The target was the late embryogenesis abundant protein LEA-2 subgroup domain-containing protein.

Target sequence: MTSTLRTTVFRVSLLAATALLAACGPEKKSVYPPAVTLQQVAAKPGGTWHVTLRLRNNSYGGMSFDRFQGTLRVGNLGGVLLDAKIDQDIPSFAADVTVIDILPTAEMSKALAELAAKGSSGSLPYAIDGSISATPEKEDKSRTFDVHGKNWLSPVPGIPDTYRSP

Starting nanobody: QVQLVESGGGLVQPGGSLRLSCAASGFTFSDYAMYWVRQPPGKGLEWVSGITNLKGIKIYADSVEGRFTIIRDNDKKMVYLQMTSLKTEDTAVYYCAKGKGGGTGNIYDYEGQGTQVTVSS

In silico complex, binder last:
Amino acid sequence: MTSTLRTTVFRVSLLAATALLAACGPEKKSVYPPAVTLQQVAAKPGGTWHVTLRLRNNSYGGMSFDRFQGTLRVGNLGGVLLDAKIDQDIPSFAADVTVIDILPTAEMSKALAELAAKGSSGSLPYAIDGSISATPEKEDKSRTFDVHGKNWLSPVPGIPDTYRSP
Amino acid sequence: QVQLVESGGGLVQPGGSLRLSCAASGFTFSDYAMYWVRQPPGKGLEWVSGITNLKGIKIYADSVEGRFTIIRDNDKKMVYLQMTSLKTEDTAVYYCAKGKGGGTGNIYDYEGQGTQVTVSS
């Protein structure tokens, strides 16, 4: 009698715990602001810069990135607008790149030329500030995130007119 | 047809103020960044200011930062440039420009006819 009652209570408790787990269902994965940084600048003939942006998904789920808009400053000089159509799916904790062209100011072009003259030990600080739109996996609407990136550019040894950030 | 119509230019003394307006039509205005560019006498175009469509981020050339303010009104499809503390160096034809939306090549694809700003004693 006592053994049978203990077994019955244990089985009921196990079934109730199982039902509670089933009722909770899978949680949505945590969503965090992406990172946007500058990977590379290539100065092209005619004065245009080929800018490679690095996009990092800091979220626990995949993200479908749509568009980044913001500013690039180098050497604390006046900024230029960045506007990048991304259209990329980036897995959780992964990164990928997108390329745009910009027209730098004369002051920015001069700063890059001075960096080139310093050789591989030179550095030029940059700052990116802006907003990025992306749709987290299993969501129907995009979200917009404020993003900021800071680092520096250095010349790439053996490749003229090309500068990279760590 | 994309159309951008600038207005509000004129003759003003140094230290004065002007507000430029740009009326936009023929595209979904709220989907694009907007720019002001200018052409000083005998010089090429120079970028002045821009404003994004996603969060309304404003950016300025160093020569005008702190003196000029860009404003957009998506309901009226207008962009403005509020200019203060004007200098003779600000003398130029000012153009409103529609952003291209990213990619390689030019950053804007259409500009208006321009409005003359003359800063002179």

Every structure and binding outcome here was computed, and none was measured.

The first variant put proline in place of the binder's Asn53, isoleucine in place of Leu54 and aspartate in place of Lys55 (numbering sequentially along each chain), and was a predicted regression from the start. Asn53 and Leu54 had hydrogen-bonded to target Gln69, while Lys55 lay against target Ser131 and Thr144 and formed a salt bridge with Asp146. The variant could not be placed reliably. Reversing a charge beside target Asp146 may have hurt, but the three effects could not be separated.

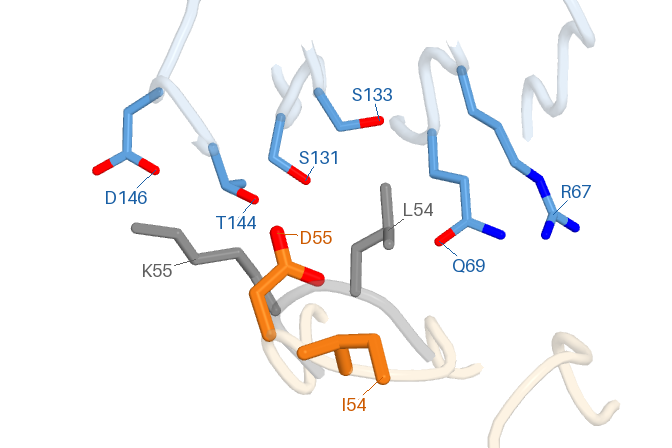
Aspartate in place of Lys55 and isoleucine in place of Leu54, overlaid on the earlier pose, with old side chains gray, new ones orange and target residues, including Gln69 and Asp146, blue. Throughout, dashed lines are the polar contacts of just the one model drawn; only those that persist from model to model count as bonds in the text.

For phenylalanine in place of Leu54, the predicted change in binding was an increase. Leucine had rested on target Gln69, whereas the ring lay against target Ser131 and Thr144, perhaps covering these small side chains well. Binder Trp47 also gained contact with target Val80, although binder Asn53 lost a backbone hydrogen bond. This became the best design so far.

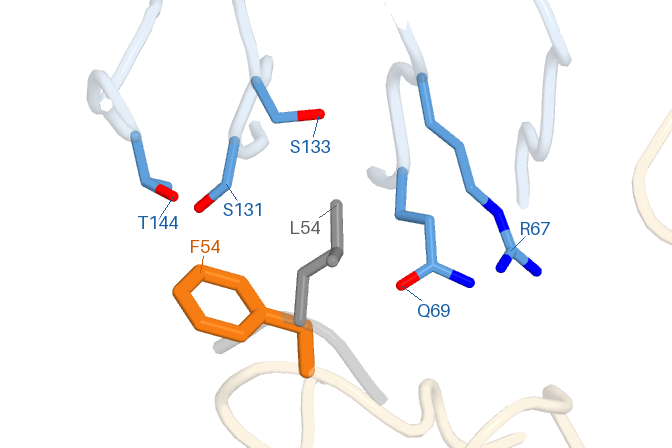
Phenylalanine in place of Leu54, with target Gln69, Ser131 and Thr144.

Proline in place of Asn53, applied alone to this binder, yielded far looser predicted binding. Asparagine had hydrogen-bonded to target Gln69, and no dependable pose emerged without it. Proline removes a polar side chain and restricts the backbone, which this version of the binder apparently could not accommodate.

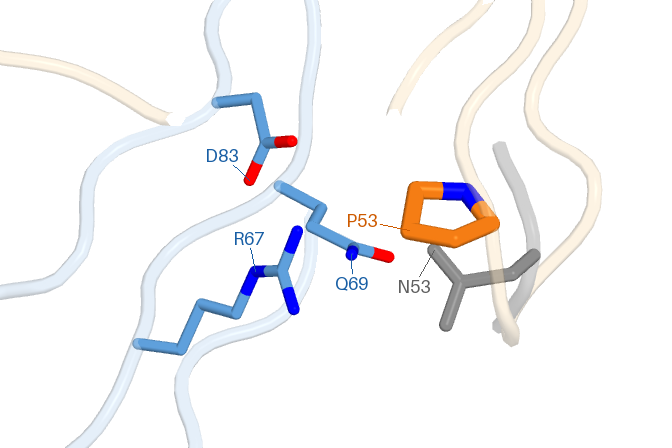
Proline in place of Asn53, with target Arg67, Gln69 and Asp83.

Next came methionine in place of Gly103, and the resulting binder was predicted to be far looser than the best design so far. Glycine had paired backbone to backbone with target Asp101. Methionine may have disturbed that pairing, but the modelled complex was too uncertain to show how.

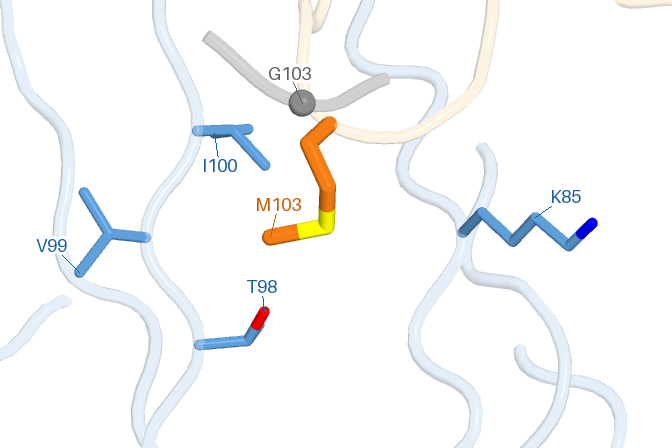
Methionine in place of Gly103, with target Lys85, Thr98 and Ile100.

With glycine in place of Phe54, the binder showed a large predicted regression. The ring that had covered target Ser131 and Thr144 was gone, and the binder found no clear position. Lost packing and a more flexible loop were both plausible causes.

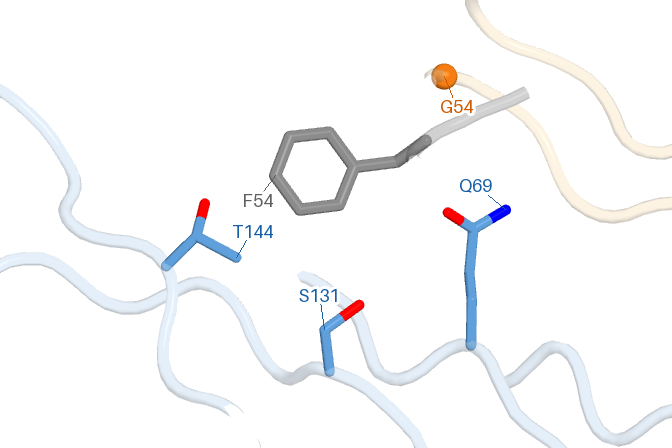
Glycine in place of Phe54, with target Gln69, Ser131 and Thr144.

The computed change in binding for leucine in place of Gly50 was a steep decrease. Glycine had only grazed target Leu81, and the variant gave no trustworthy pose. A light contact need not mean spare room, and leucine may have crowded the interface or the binder itself.

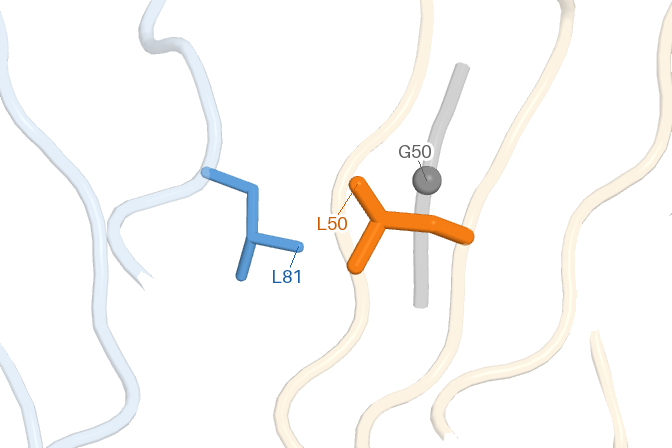
Leucine in place of Gly50, with target Leu81.

Putting arginine in place of Gly101 yielded a binder expected to hold the target far more loosely. Glycine had made a backbone hydrogen bond with target Lys85, while the new contacts could not be established. The loop probably needed glycine's small size or its freedom to bend.

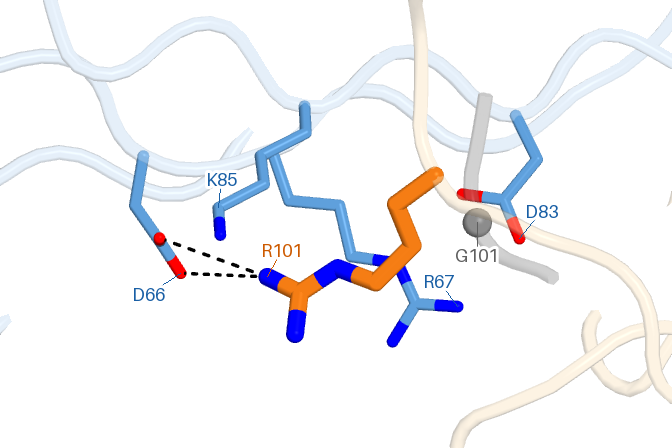
Arginine in place of Gly101, with target Asp66, Arg67, Asp83 and Lys85.

Phenylalanine in place of Gly50 was evaluated next, and predicted binding was far weaker than for the best design so far. As with leucine, a faint contact with target Leu81 gave way to an unresolved pose. Both results suggested that size mattered more here than hydrophobicity.

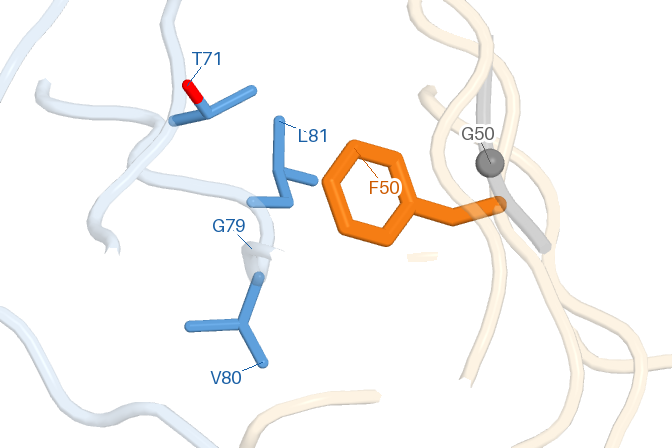
Phenylalanine in place of Gly50, with target Thr71, Val80 and Leu81.

With proline in place of Asn53, threonine in place of Lys58 and glycine in place of Thr104, the binder was a predicted improvement on the best design so far. The pose shifted, and Pro53 nestled against target Gln69 where asparagine had hydrogen-bonded. Thr58 brushed target Thr71 and Leu81, whereas lysine had lacked a steady partner. Thr104 had leaned on target His50 and Asp101, but Gly104 only skimmed Ile100 and Asp101.

Binder Thr52 and Lys55 gained hydrogen bonds to target Gln69, and binder Phe54 met target Arg67, while the losses included the salt bridge to target Asp146. Since proline alone had fared badly, its effect seemed to depend on its companions. All three substitutions were carried forward, with no way to credit any one.

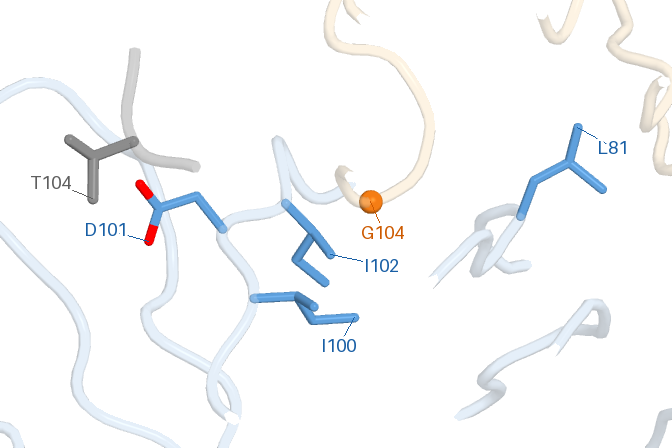
Glycine in place of Thr104, with the old binder overlaid on the new pose beside target Ile100 and Asp101.

For methionine in place of Phe54, there was essentially no predicted change in binding. In the shifted pose, phenylalanine lay against target Arg67 and Gln69, while methionine scarcely reached Gln69. The ring's packing thus appeared dispensable, but with nothing gained, Phe54 stayed.

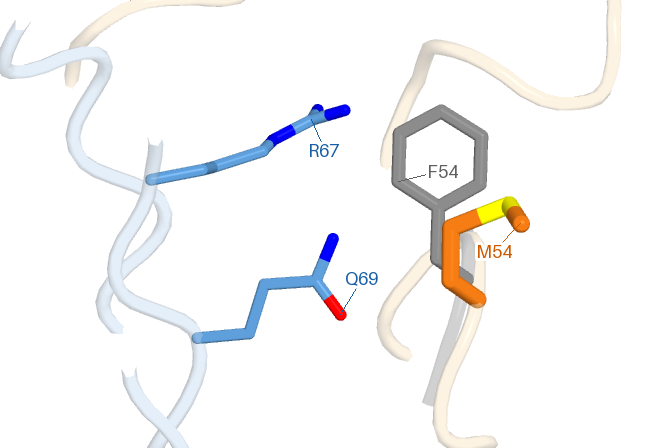
Methionine in place of Phe54, with target Arg67 and Gln69.

Arginine in place of Gly103, applied to this design, yielded a tighter predicted binder. The position kept its backbone hydrogen bond, by now with target Asp83. That aspartate also gained a backbone bond with binder Gly104 and contact with Pro53, though binder Asp62 lost its bond to target Gly78.

A positive charge might suit this acidic neighbourhood, but no salt bridge appeared, so a better-seated loop was another possible explanation. Methionine had been tried here before the pose shifted, which prevented a direct comparison. Arg103 was kept.

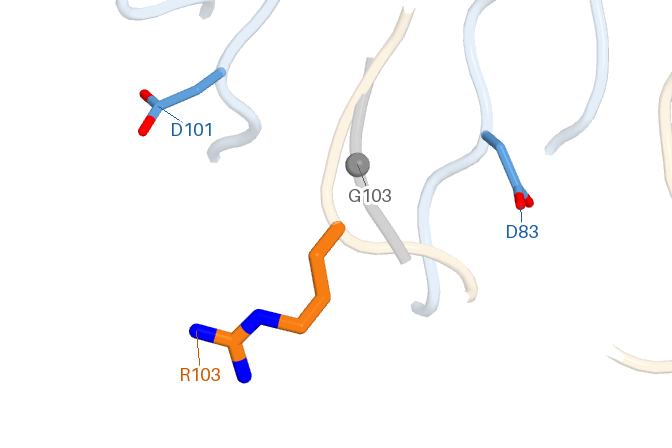
Arginine in place of Gly103, with target Asp83 and Asp101.

Then came serine in place of Gly102, and the resulting binder was modelled as far looser than the best design so far. Serine preserved the backbone bond to target Lys85, but both it and neighbouring Arg103 lacked the earlier bonds to target Asp83. Even a small side chain seemed enough to unsettle this turn.

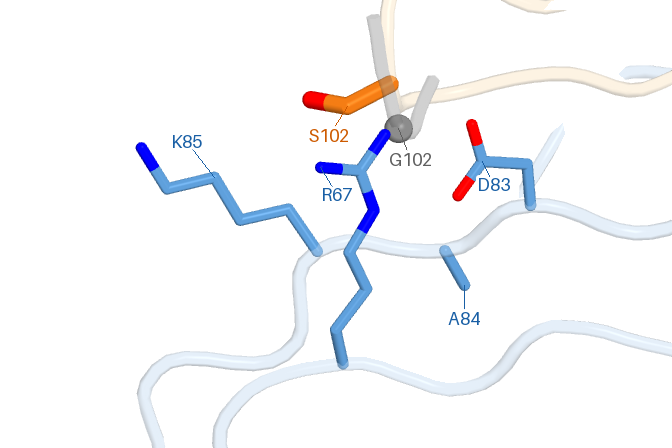
Serine in place of Gly102, with target Asp83, Ala84 and Lys85.

Histidine in place of Gly101 was a large predicted step back. Glycine had lightly touched target Arg67, Asp83 and Lys85, while histidine brushed only Arg67. Binder Gly102 also lost its bonds to target Asp83 and Lys85. As with arginine here, bulk probably displaced the loop.

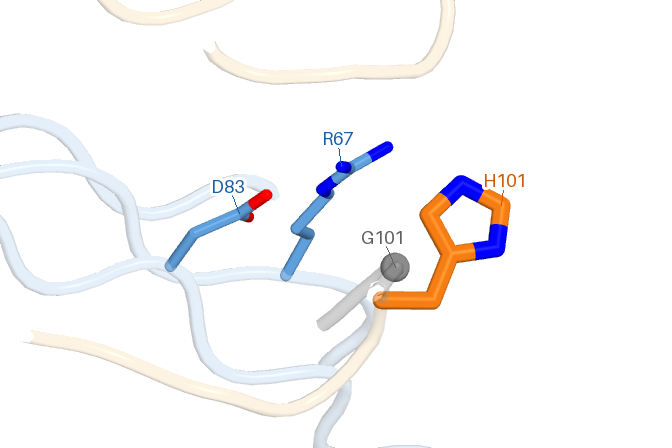
Histidine in place of Gly101, with target Arg67 and Asp83.

The computed change in binding for leucine in place of Ile107 was negligible. Both side chains sat against target Asp101, Ile102 and Leu103, consistent with their similar size and hydrophobicity. The preceding binder loop exchanged several hydrogen bonds without apparent net benefit, and Ile107 remained.

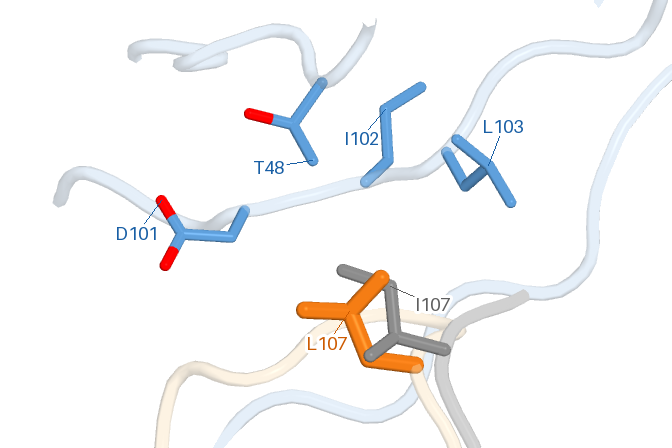
Leucine in place of Ile107, with target Asp101, Ile102 and Leu103.

Serine in place of Phe54, histidine in place of Lys55 and histidine in place of Gly104 together yielded a binder predicted to be about equal to the best design so far. Ser54 traded ring packing for an added hydrogen bond to target Gln69, and His55 kept contact with target Ser131 and Thr144. His104 engaged target Asp101 where glycine had bonded to Asp83. Gains and losses here and elsewhere may have cancelled, and the substitutions were not kept.

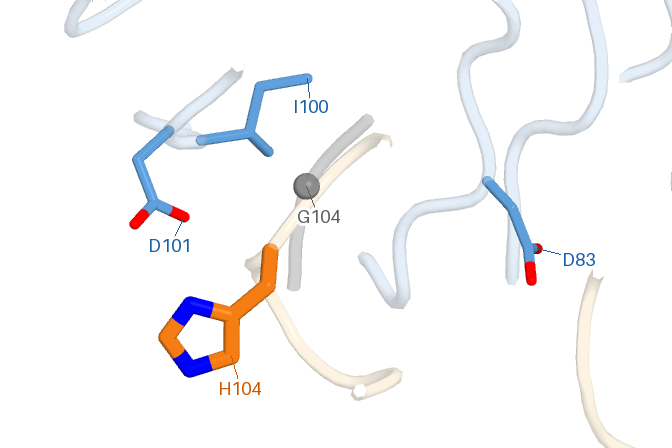
Histidine in place of Gly104, with target Asp83, Ile100 and Asp101.

The best design overall carried Pro53, Phe54, Thr58, Arg103 and Gly104. It was predicted to bind far better than the start, with moderate confidence in the modelled interface.

Final sequence: QVQLVESGGGLVQPGGSLRLSCAASGFTFSDYAMYWVRQPPGKGLEWVSGITPFKGITIYADSVEGRFTIIRDNDKKMVYLQMTSLKTEDTAVYYCAKGKGGRGGNIYDYEGQGTQVTVSS

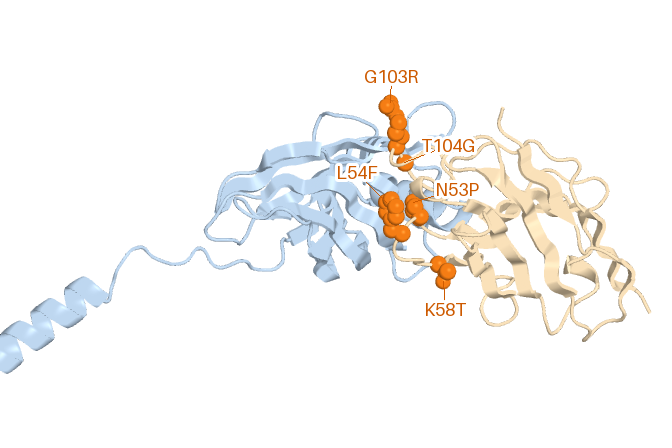
The final complex, with the target pale blue, the binder pale orange and side chains that differ from the start as orange spheres.

The predictions favored a binder that met this target's strands with its own backbone. Binder residues 102 to 105 hydrogen-bonded to the main chain of target Asp83, Lys85, Asp101 and Leu103, with glycine preferred at binder positions 101 and 102 and, in the final pose, arginine at 103. Binder residues 52 to 55 gathered around target Gln69. Phenylalanine suited position 54, though methionine did about as well, as did serine alongside other substitutions. Hydrophobic packing completed the interface, with binder Tyr35 and Ile59 (neither varied) on target Leu81, and isoleucine or leucine at 107 against target Ile102 and Leu103.

On the binder, the predictions argued against bulky residues at 50 and 101, even serine at 102, and glycine at 54. Methionine at 103 fared badly in its one setting, and proline at 53 was favored only when it arrived with Thr58 and Gly104.